# A nanobody against ribosomal protein bL17

One methionine, projecting from a helix of the target, sits among hydrophobic side chains from all three CDR loops of the nanobody. The target is bL17, a protein of the large subunit of the bacterial ribosome. Every structure and binding outcome here is computed, and none is measured.

Target sequence: MATRRLGRQTGHRMALLRNLAANLFTHGKITTTEAKAKEVARTADKLITLAAKGDLHSRRLVLSFLPDKEVVTKLFDTLGPDYKGREAGASGGRGGRTRIVRKGPRRGDGAPMVILELV

Starting nanobody: QVQLQESGGGLVQPGGSLRLSCAASGFTIIPYIMSWVRQAPGEGREWVSSIIVILDIKYYADSVKGRFTIARDNVKNTLYLLMDSLKSDDTAVYYCARNKFVGNDLEVDYWGQGTQVTVSS

In silico complex, binder last:
């Protein structure tokens, strides 16, 4: 039995990841399922690493993924330098860049819900 | 000029392995979402795997999870599909694709020429 027509579902998942990451950077926190939050946390960590480098090449790469130039501007002009400053005080070390606060299952399907926050 | 050229297809017995390559020219793959899509004879195209190259985040169709691995070499500007434990159901032309967001929809804006994979006893 073929699943050959379902690539569209994965495209929507990637679009959601992209939009959730943008919302995290814009608002500092998002509420979502635990599974999505873990994926967004990894995504945010990689994007923040690029923003901490702060060069034009890294900015162009992040622009290719995030949906909104305003979010990229905030990431590179504010968030990236803040995180770079933390890392400069401890060579090779960095604290967590996000945290997950559990809120319990949502009504309907019972999916475990969390708040993902920049820290 | 954007081009995607697949290679590495062939005839293989069930349980065998192949590595497909997709050499990209006219653009660099890093800013893109790159995909493998396959088409069996008489069937529509079936999405197989995608990678968000900048993030190294990989997705697989359920039919290939655990058997196929998408990879890339940014220096060679080349996408790969490592196929293990091949079954007859995997017989298809395999296409490399470059993806682009149009709004919230992920669309293919360039297709490769395809490479034939045949799995038979």
């Amino acid at each position: 039995m073929a699943t050959r027509r379902l690539g569209r579902q994965t495209g929507h998942r990637m679009a959601l990841l992209r939009n959730l990451a943008a919302n995290l950077f814009t608002h500092g926190k998002i509420t979502t399922t635990e599974a999505k939050a873990k994926e967004v946390a990894r995504t945010a960590d990689k994007l923040i690493t690029l923003a901490a480098k702060g060069d034009l090449h890294s900015r162009r790469l992040v622009l290719s993924f995030l949906p909104d130039k305003e979010v990229v501007t905030k990431l590179f002009d504010t968030l990236g330098p803040d995180y770079k400053g933390r890392e400069a005080g401890a060579s090779g070390g960095r604290g967590g860049r996000t945290r997950i606060v559990r809120k319990g299952p949502r009504r309907g399907d019972g999916a475990p819900m969390v708040i993902l926050e920049l820290v | 000029q954007v081009q995607l050229q697949e290679s590495g297809g062939g005839l293989v017995q069930p349980g065998g392995s192949l590595r497909l390559s997709c050499a990209a020219s006219g653009f660099t793959i890093i800013p893109y979402i790159m995909s493998w899509v396959r088409q069996a004879p008489g069937e529509g195209r079936e999405w197989v795997s995608s990678i968000i190259v900048i993030l190294d985040i990989k997705y697989y169709a359920d039919s290939v999870k655990g058997r196929f691995t998408i990879a890339r070499d940014n220096v060679k500007n080349t996408l790969y599909l490592l196929m293990d434990s091949l079954k007859s159901d995997d017989t298809a032309v395999y296409y490399c694709a470059r993806n682009k967001f149009v709004g919230n929809d992920l669309e293919v804006d360039y297709w490769g020429q395809g490479t034939q994979v045949t799995v038979s006893s």

Numbering runs sequentially along each chain rather than following an antibody scheme. At the start, binder I33, I52, Y59, F101 and L106 surround that methionine, target M14. Binder I30, I54 and L55 cover a neighboring patch formed by target L47, L50, L61 and F65. Each design is made from, and compared with, the parent sequence, meaning the best one so far.

## 1. I52V and D105Y

Computed for I52V with D105Y: weaker binding to the target. In CDR2, I52 touches target M14 and F65, whereas the shorter valine reaches only F65. In CDR3, D105 has no steady partner, and its replacement tyrosine lies against target R5. Binder E107 gains a salt bridge to that arginine, while L106 loses target G11. Poorer packing around the methionine may be the cost, but neither mutation is tested alone.

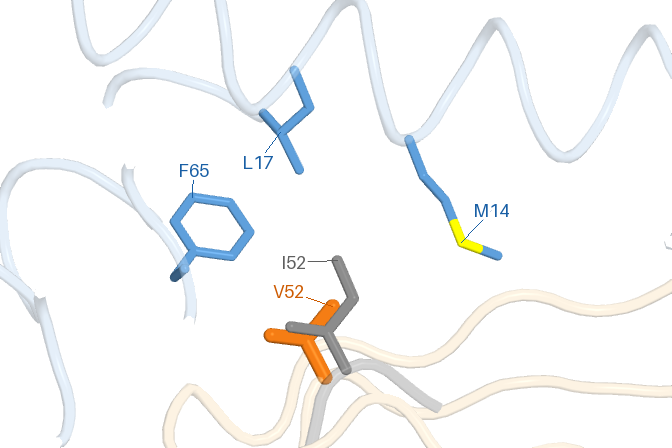
I52V beside target M14, L17 and F65, with the old side chain gray, the new one orange and target residues blue. The close-ups each come from a single predicted structure, whose polar contacts are dashed; a bond that most other predictions lack is treated as absent in the text.

## 2. P31L

Here's what P31L does to this binder: it leaves predicted affinity about the same. In CDR1, the backbone of P31 hydrogen-bonds to target S64. Leucine instead rests against target L61 and S64, and the backbone hydrogen bond from binder G103 to target R18 disappears. Gains and losses plausibly cancel, and the parent sequence stays.

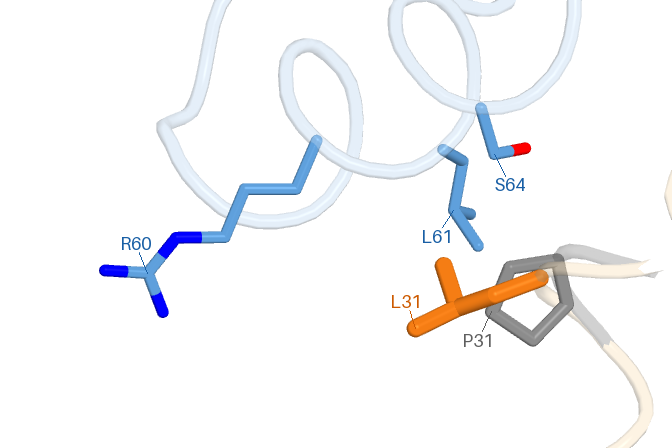
P31L beside target R60, L61 and S64.

## 3. L106D

Under L106D, predicted binding to the target is far worse. L106 in CDR3 covers target G11 and M14, and with aspartate the nanobody cannot be placed reliably. A glycine leaves a shallow hollow on a helix, and burying a charge there probably strips away water without supplying a partner.

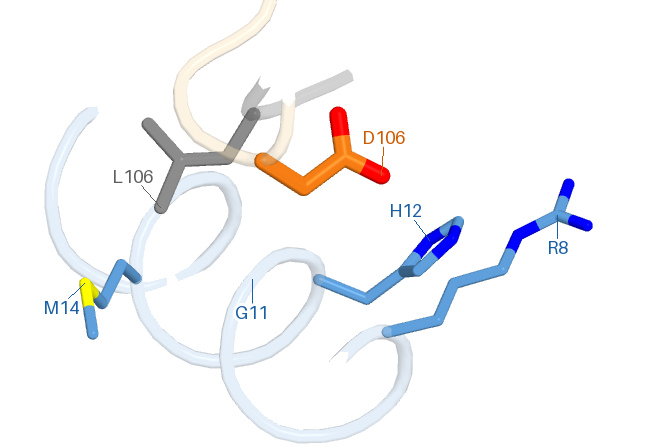
L106D laid onto the parent's pose, with target R8, G11, H12 and M14.

## 4. S50I and I52L

Computed for S50I with I52L: weaker binding. In CDR2, S50 only grazes target M14, while isoleucine meets target T10. Leucine at 52 keeps the contacts with target M14 and F65. Binder V37 picks up target L6, but the hydrogen bonds from P31 to target S64 and from N104 to target N19 are lost. The altered shapes may nudge the binder out of register.

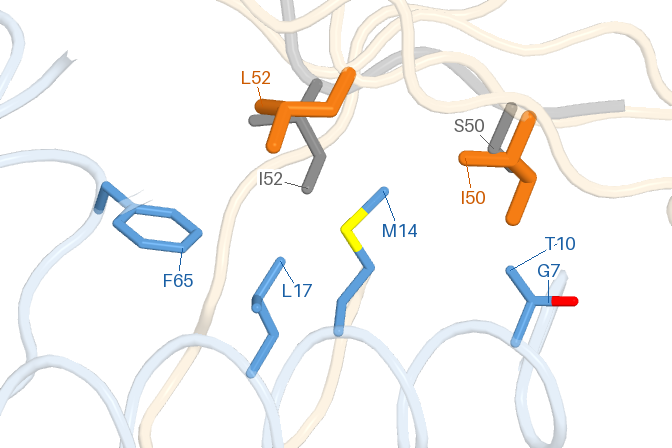
I52L and S50I near target T10, M14, L17 and F65.

## 5. L106H

Here's what L106H does: it sharply lowers predicted affinity. No dependable binding geometry emerges once histidine replaces the leucine over target G11 and M14. Histidine is usually neutral, so together with aspartate it suggests that this spot resists polar side chains, charged or not. The ring may also fit poorly.

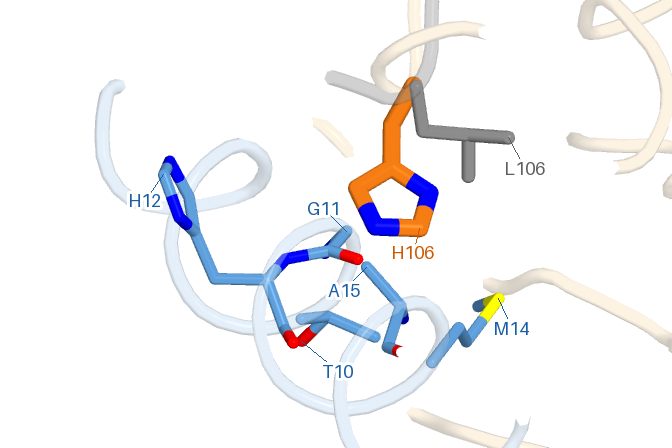
L106H laid onto the parent's pose, with target T10, G11, H12, M14 and A15.

## 6. I30T and I54P

Under I30T and I54P, modelled binding is better. In CDR1, threonine only brushes target L61, which I30 contacts fully. In CDR2, proline keeps target L61 but gives up L50, and binder I57 gains contact with target K46. Proline restricts the backbone and might hold CDR2 in a useful shape, although the credit cannot be divided. Both mutations enter the parent sequence.

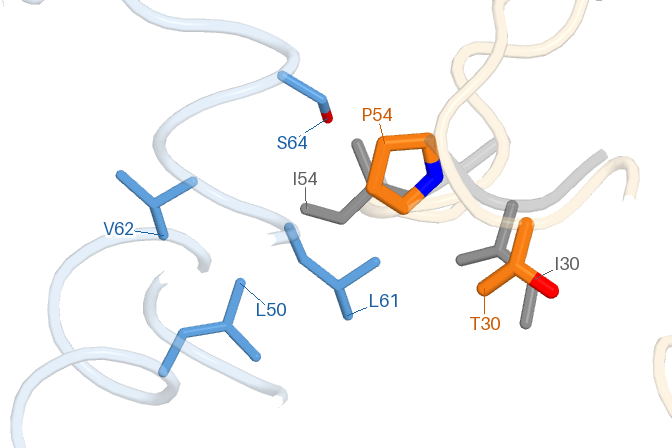
I54P and I30T beside target L50, L61, V62 and S64.

## 7. S50Y

Computed for S50Y: weaker binding to the target. Tyrosine reaches target T10 and M14, where serine makes only glancing contact with the methionine. However, framework W47 loses target T10, and binder N104 loses its hydrogen bond to target N19. The ring seems to win its contacts at the expense of existing ones.

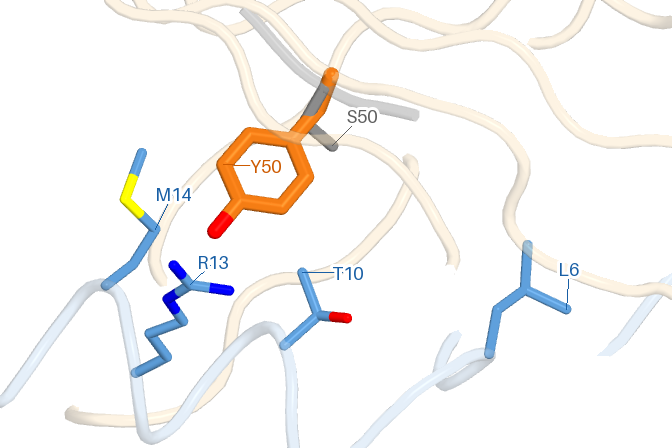
S50Y among target L6, T10, R13 and M14.

## 8. P54L and Y59T

Here's what P54L and Y59T do together: they greatly lower predicted affinity. Leucine at 54 keeps target L61 and adds L50. Y59 in CDR2 lies along target R13, M14 and E39 and hydrogen-bonds to the glutamate, whereas threonine scarcely reaches the surface. Losing both the ring and its distant hydroxyl is a likely cause, though removing the proline may contribute.

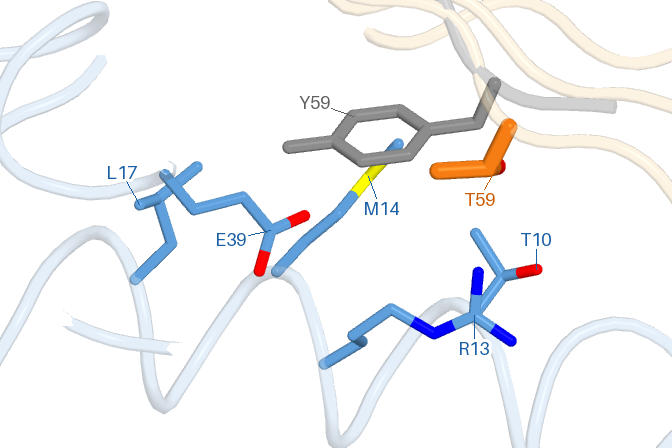
Y59T facing target T10, R13, M14, L17 and E39.

## 9. P31L

Under P31L, predicted binding is now better. As in design 2, the backbone hydrogen bonds to target S64 and R18 go, but this time leucine touches target R60 as well as L61 and S64. The parent now carries T30 and P54, which may let it settle differently. A mutation's value can depend on its neighbors. L31 is carried forward.

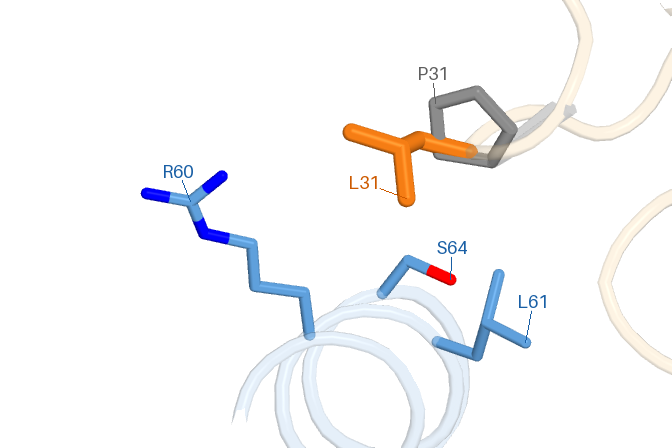
P31L next to target R60, L61 and S64.

## 10. I57Y

Computed for I57Y: much weaker binding. I57 in CDR2 sits against target T43 and K46. Tyrosine instead contacts target L17 and E39 and hydrogen-bonds to R42. Binder P54 gains target L47, L50 and F65, while binder L31 loses target S64 and binder L55 loses target L47. The new contacts do not explain so large a drop, but the reshuffling suggests that the ring displaces the loop.

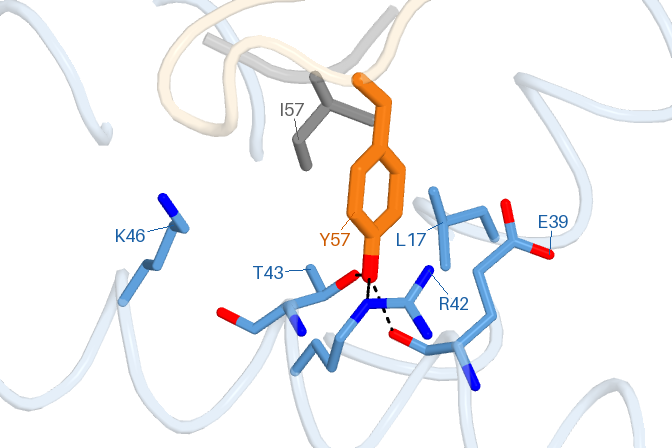
I57Y with target L17, E39, R42, T43 and K46.

## 11. S50F

Here's what S50F does to this binder: it lowers expected affinity. Like tyrosine, phenylalanine fills the space between the small serine and target T10 and M14. This time the casualty is the hydrogen bond from binder Y59 to target E39. Both rings fare worse, which points to bulk rather than the tyrosine hydroxyl.

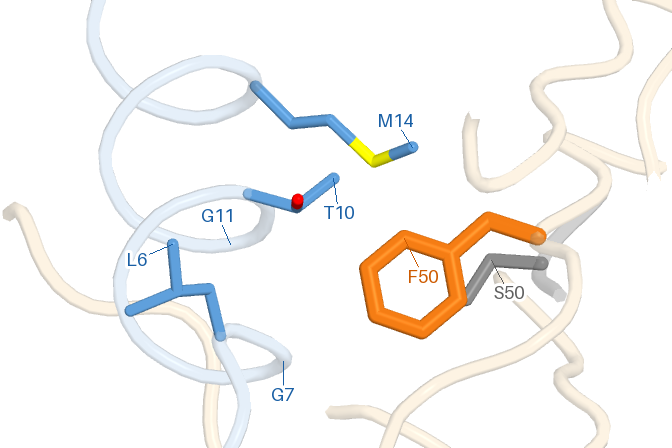
S50F near target L6, G7, T10, G11 and M14.

## 12. I57P

Under I57P, modelled binding is far worse. The prediction finds no trustworthy arrangement of the complex. Proline removes the branched side chain that meets target T43 and K46, and it may force an unsuitable bend into CDR2. Its acceptance at position 54 says little about other places in the loop.

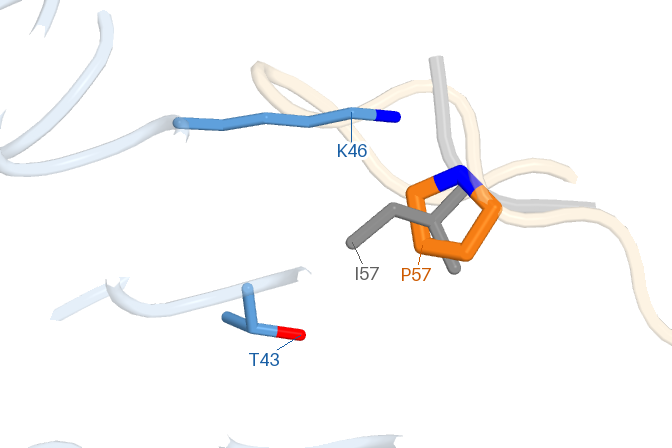
I57P beside target T43 and K46.

## 13. F101D

Computed for F101D: much weaker binding. F101 in CDR3 spreads across target M14, A15 and R18, and with aspartate the binder's placement becomes uncertain. Although the arginine offers an opposite charge, a short carboxylate probably cannot replace a broad nonpolar face.

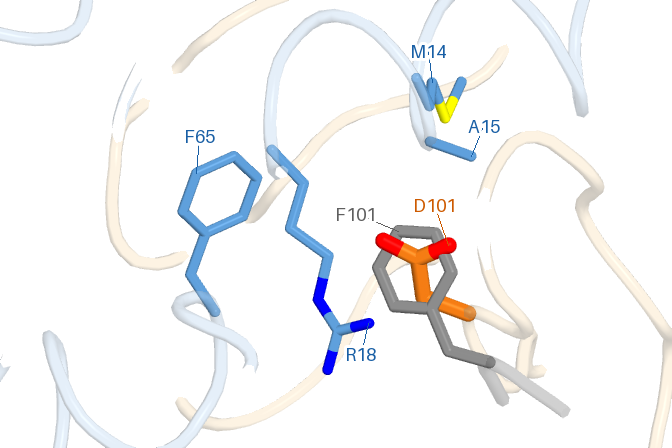
F101D laid onto the parent's pose, with target M14, A15, R18 and F65.

## 14. L106V

Here's what L106V does: it raises predicted affinity. Valine keeps leucine's contacts with target G11 and M14 and adds L6. Elsewhere in CDR3, F101 reaches target F65, D105 forms a salt bridge with target R5, and V108 meets target R4. Unlike aspartate and histidine, valine stays nonpolar, and its shorter reach may let the whole loop sit closer. V106 joins the parent sequence.

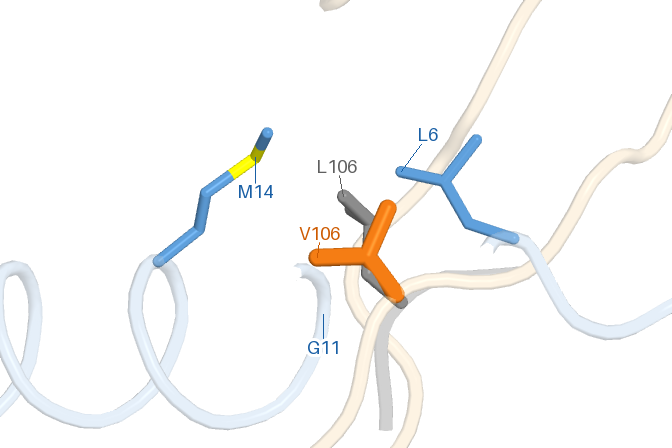
L106V against target L6, G11 and M14.

## 15. L31D

Under L31D, predicted binding is worse. Aspartate trades leucine's contacts with target R60, L61 and S64 for a salt bridge to R60, and binder L55 no longer presses against target K46. Exposed salt bridges compete with water, so this one probably repays less than the packing it replaces.

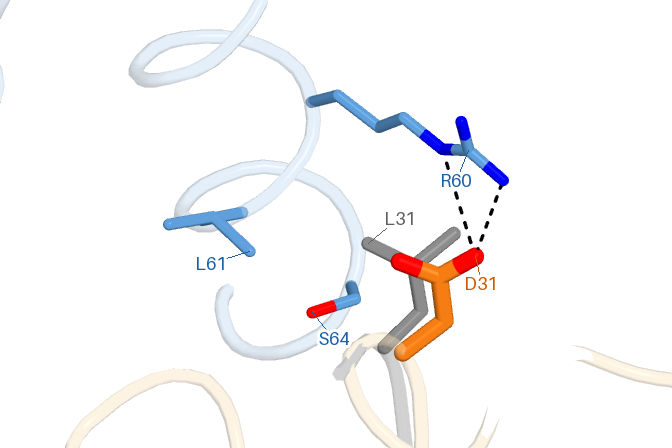
L31D beside target R60, L61 and S64.

## 16. S35I and D56E

Computed for S35I with D56E: far weaker binding. In the parent, binder S35 only skims target L6, and binder D56 only skims target K46. The variant has no reliable docked position, which such slight contacts do not explain. Either mutation might disturb the nanobody's own structure.

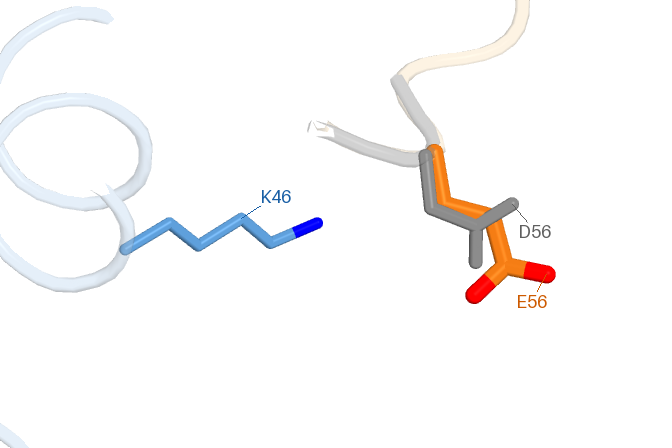
D56E near target K46.

## 17. S50I and D105E

Here's what S50I and D105E do: they lower modelled affinity. S50 by now contacts target M14, and isoleucine adds target T10. Binder D105 pairs with target R5, touches G11 and hydrogen-bonds to the backbone of H12, whereas the longer glutamate merely grazes target G11 and A15. Binder D56 gains a backbone hydrogen bond to target K46, but I57 loses that lysine and W47 loses target L6. Crowding at 50 and a misplaced charge at 105 are both plausible causes.

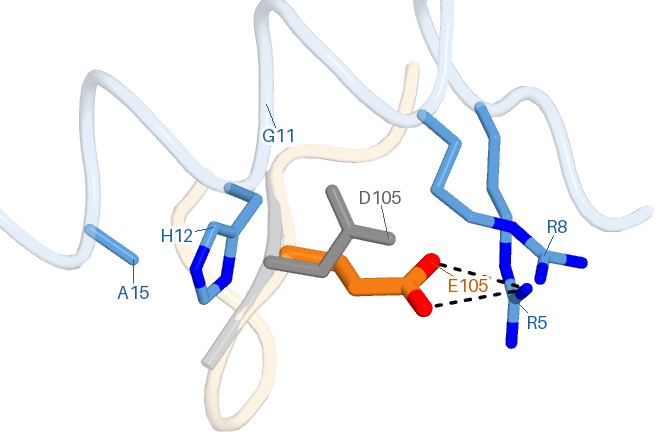
D105E with target R5, R8, G11, H12 and A15.

## 18. F101E

Under F101E, predicted binding is far worse. Phenylalanine now spans target M14, A15, R18 and F65. Glutamate keeps the methionine and forms a salt bridge with the arginine, but the binder sits in a different pose. As with aspartate, charge appears a poor substitute for the ring.

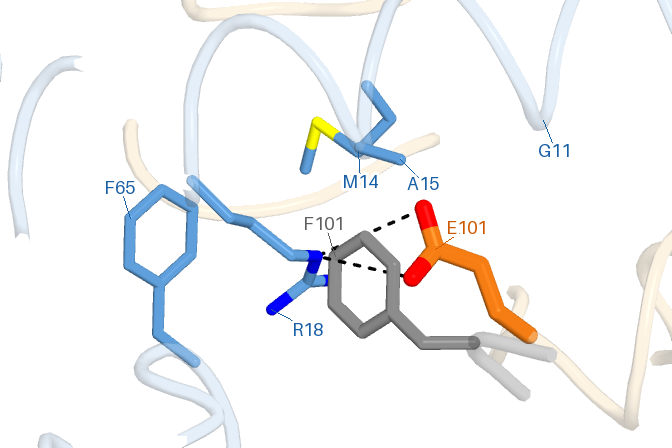
F101E among target G11, M14, A15, R18 and F65.

## 19. T30E

Computed for T30E: essentially unaltered binding. Where threonine hardly meets target L61, glutamate lies against it and hydrogen-bonds to target H57. Meanwhile, binder W47 loses target L6, and D105 loses its salt bridge to target R5. The changes seem to balance, and T30 stays.

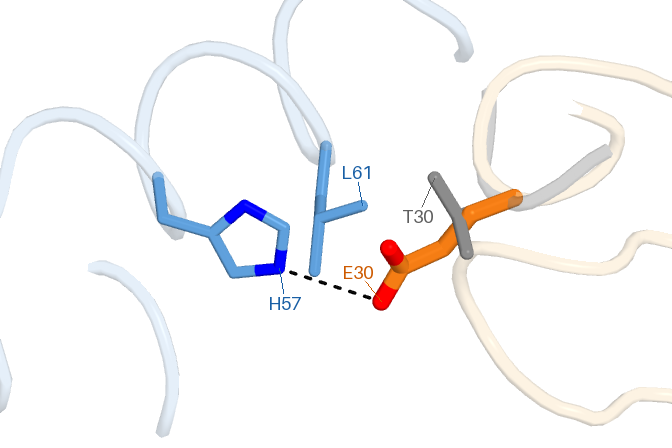
T30E beside target H57 and L61.

## What this target wants

The best design is number 14, which carries I30T, P31L, I54P and L106V. It is predicted to bind far better than the start, with a confidently modelled interface.

Final nanobody: QVQLQESGGGLVQPGGSLRLSCAASGFTITLYIMSWVRQAPGEGREWVSSIIVPLDIKYYADSVKGRFTIARDNVKNTLYLLMDSLKSDDTAVYYCARNKFVGNDVEVDYWGQGTQVTVSS

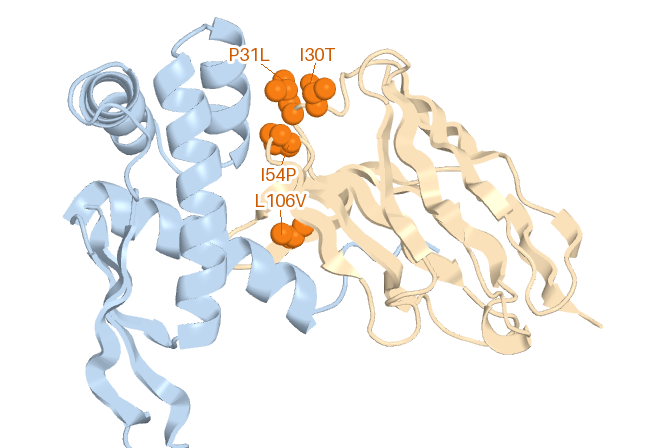
The whole final complex, with the target pale blue, the binder pale orange and side chains that differ from the start as orange spheres.

The predictions favor a nonpolar enclosure around target M14. Binder I33 and I52 line it, together with an aromatic ring at 101 and a compact aliphatic residue at 106, where valine outperforms leucine. Tyrosine at 59 combines packing with a hydrogen bond to target E39, although positions 52 and 59 are changed only alongside other mutations.

On the neighboring helices, the favored design places leucine at 31 against target R60, L61 and S64, a benefit seen with T30 and P54 present. Binder L55 covers target K46, L47 and F65, and isoleucine suits position 57. At the edge, binder D105 and E107 pair with target R5 and R4, respectively.

The predictions disfavor polar residues at binder position 106, acids at 101 or 31, bulky rings at 50, and tyrosine or proline at 57. Although this site is rich in arginine, they favor keeping close nonpolar packing over exchanging it for a salt bridge.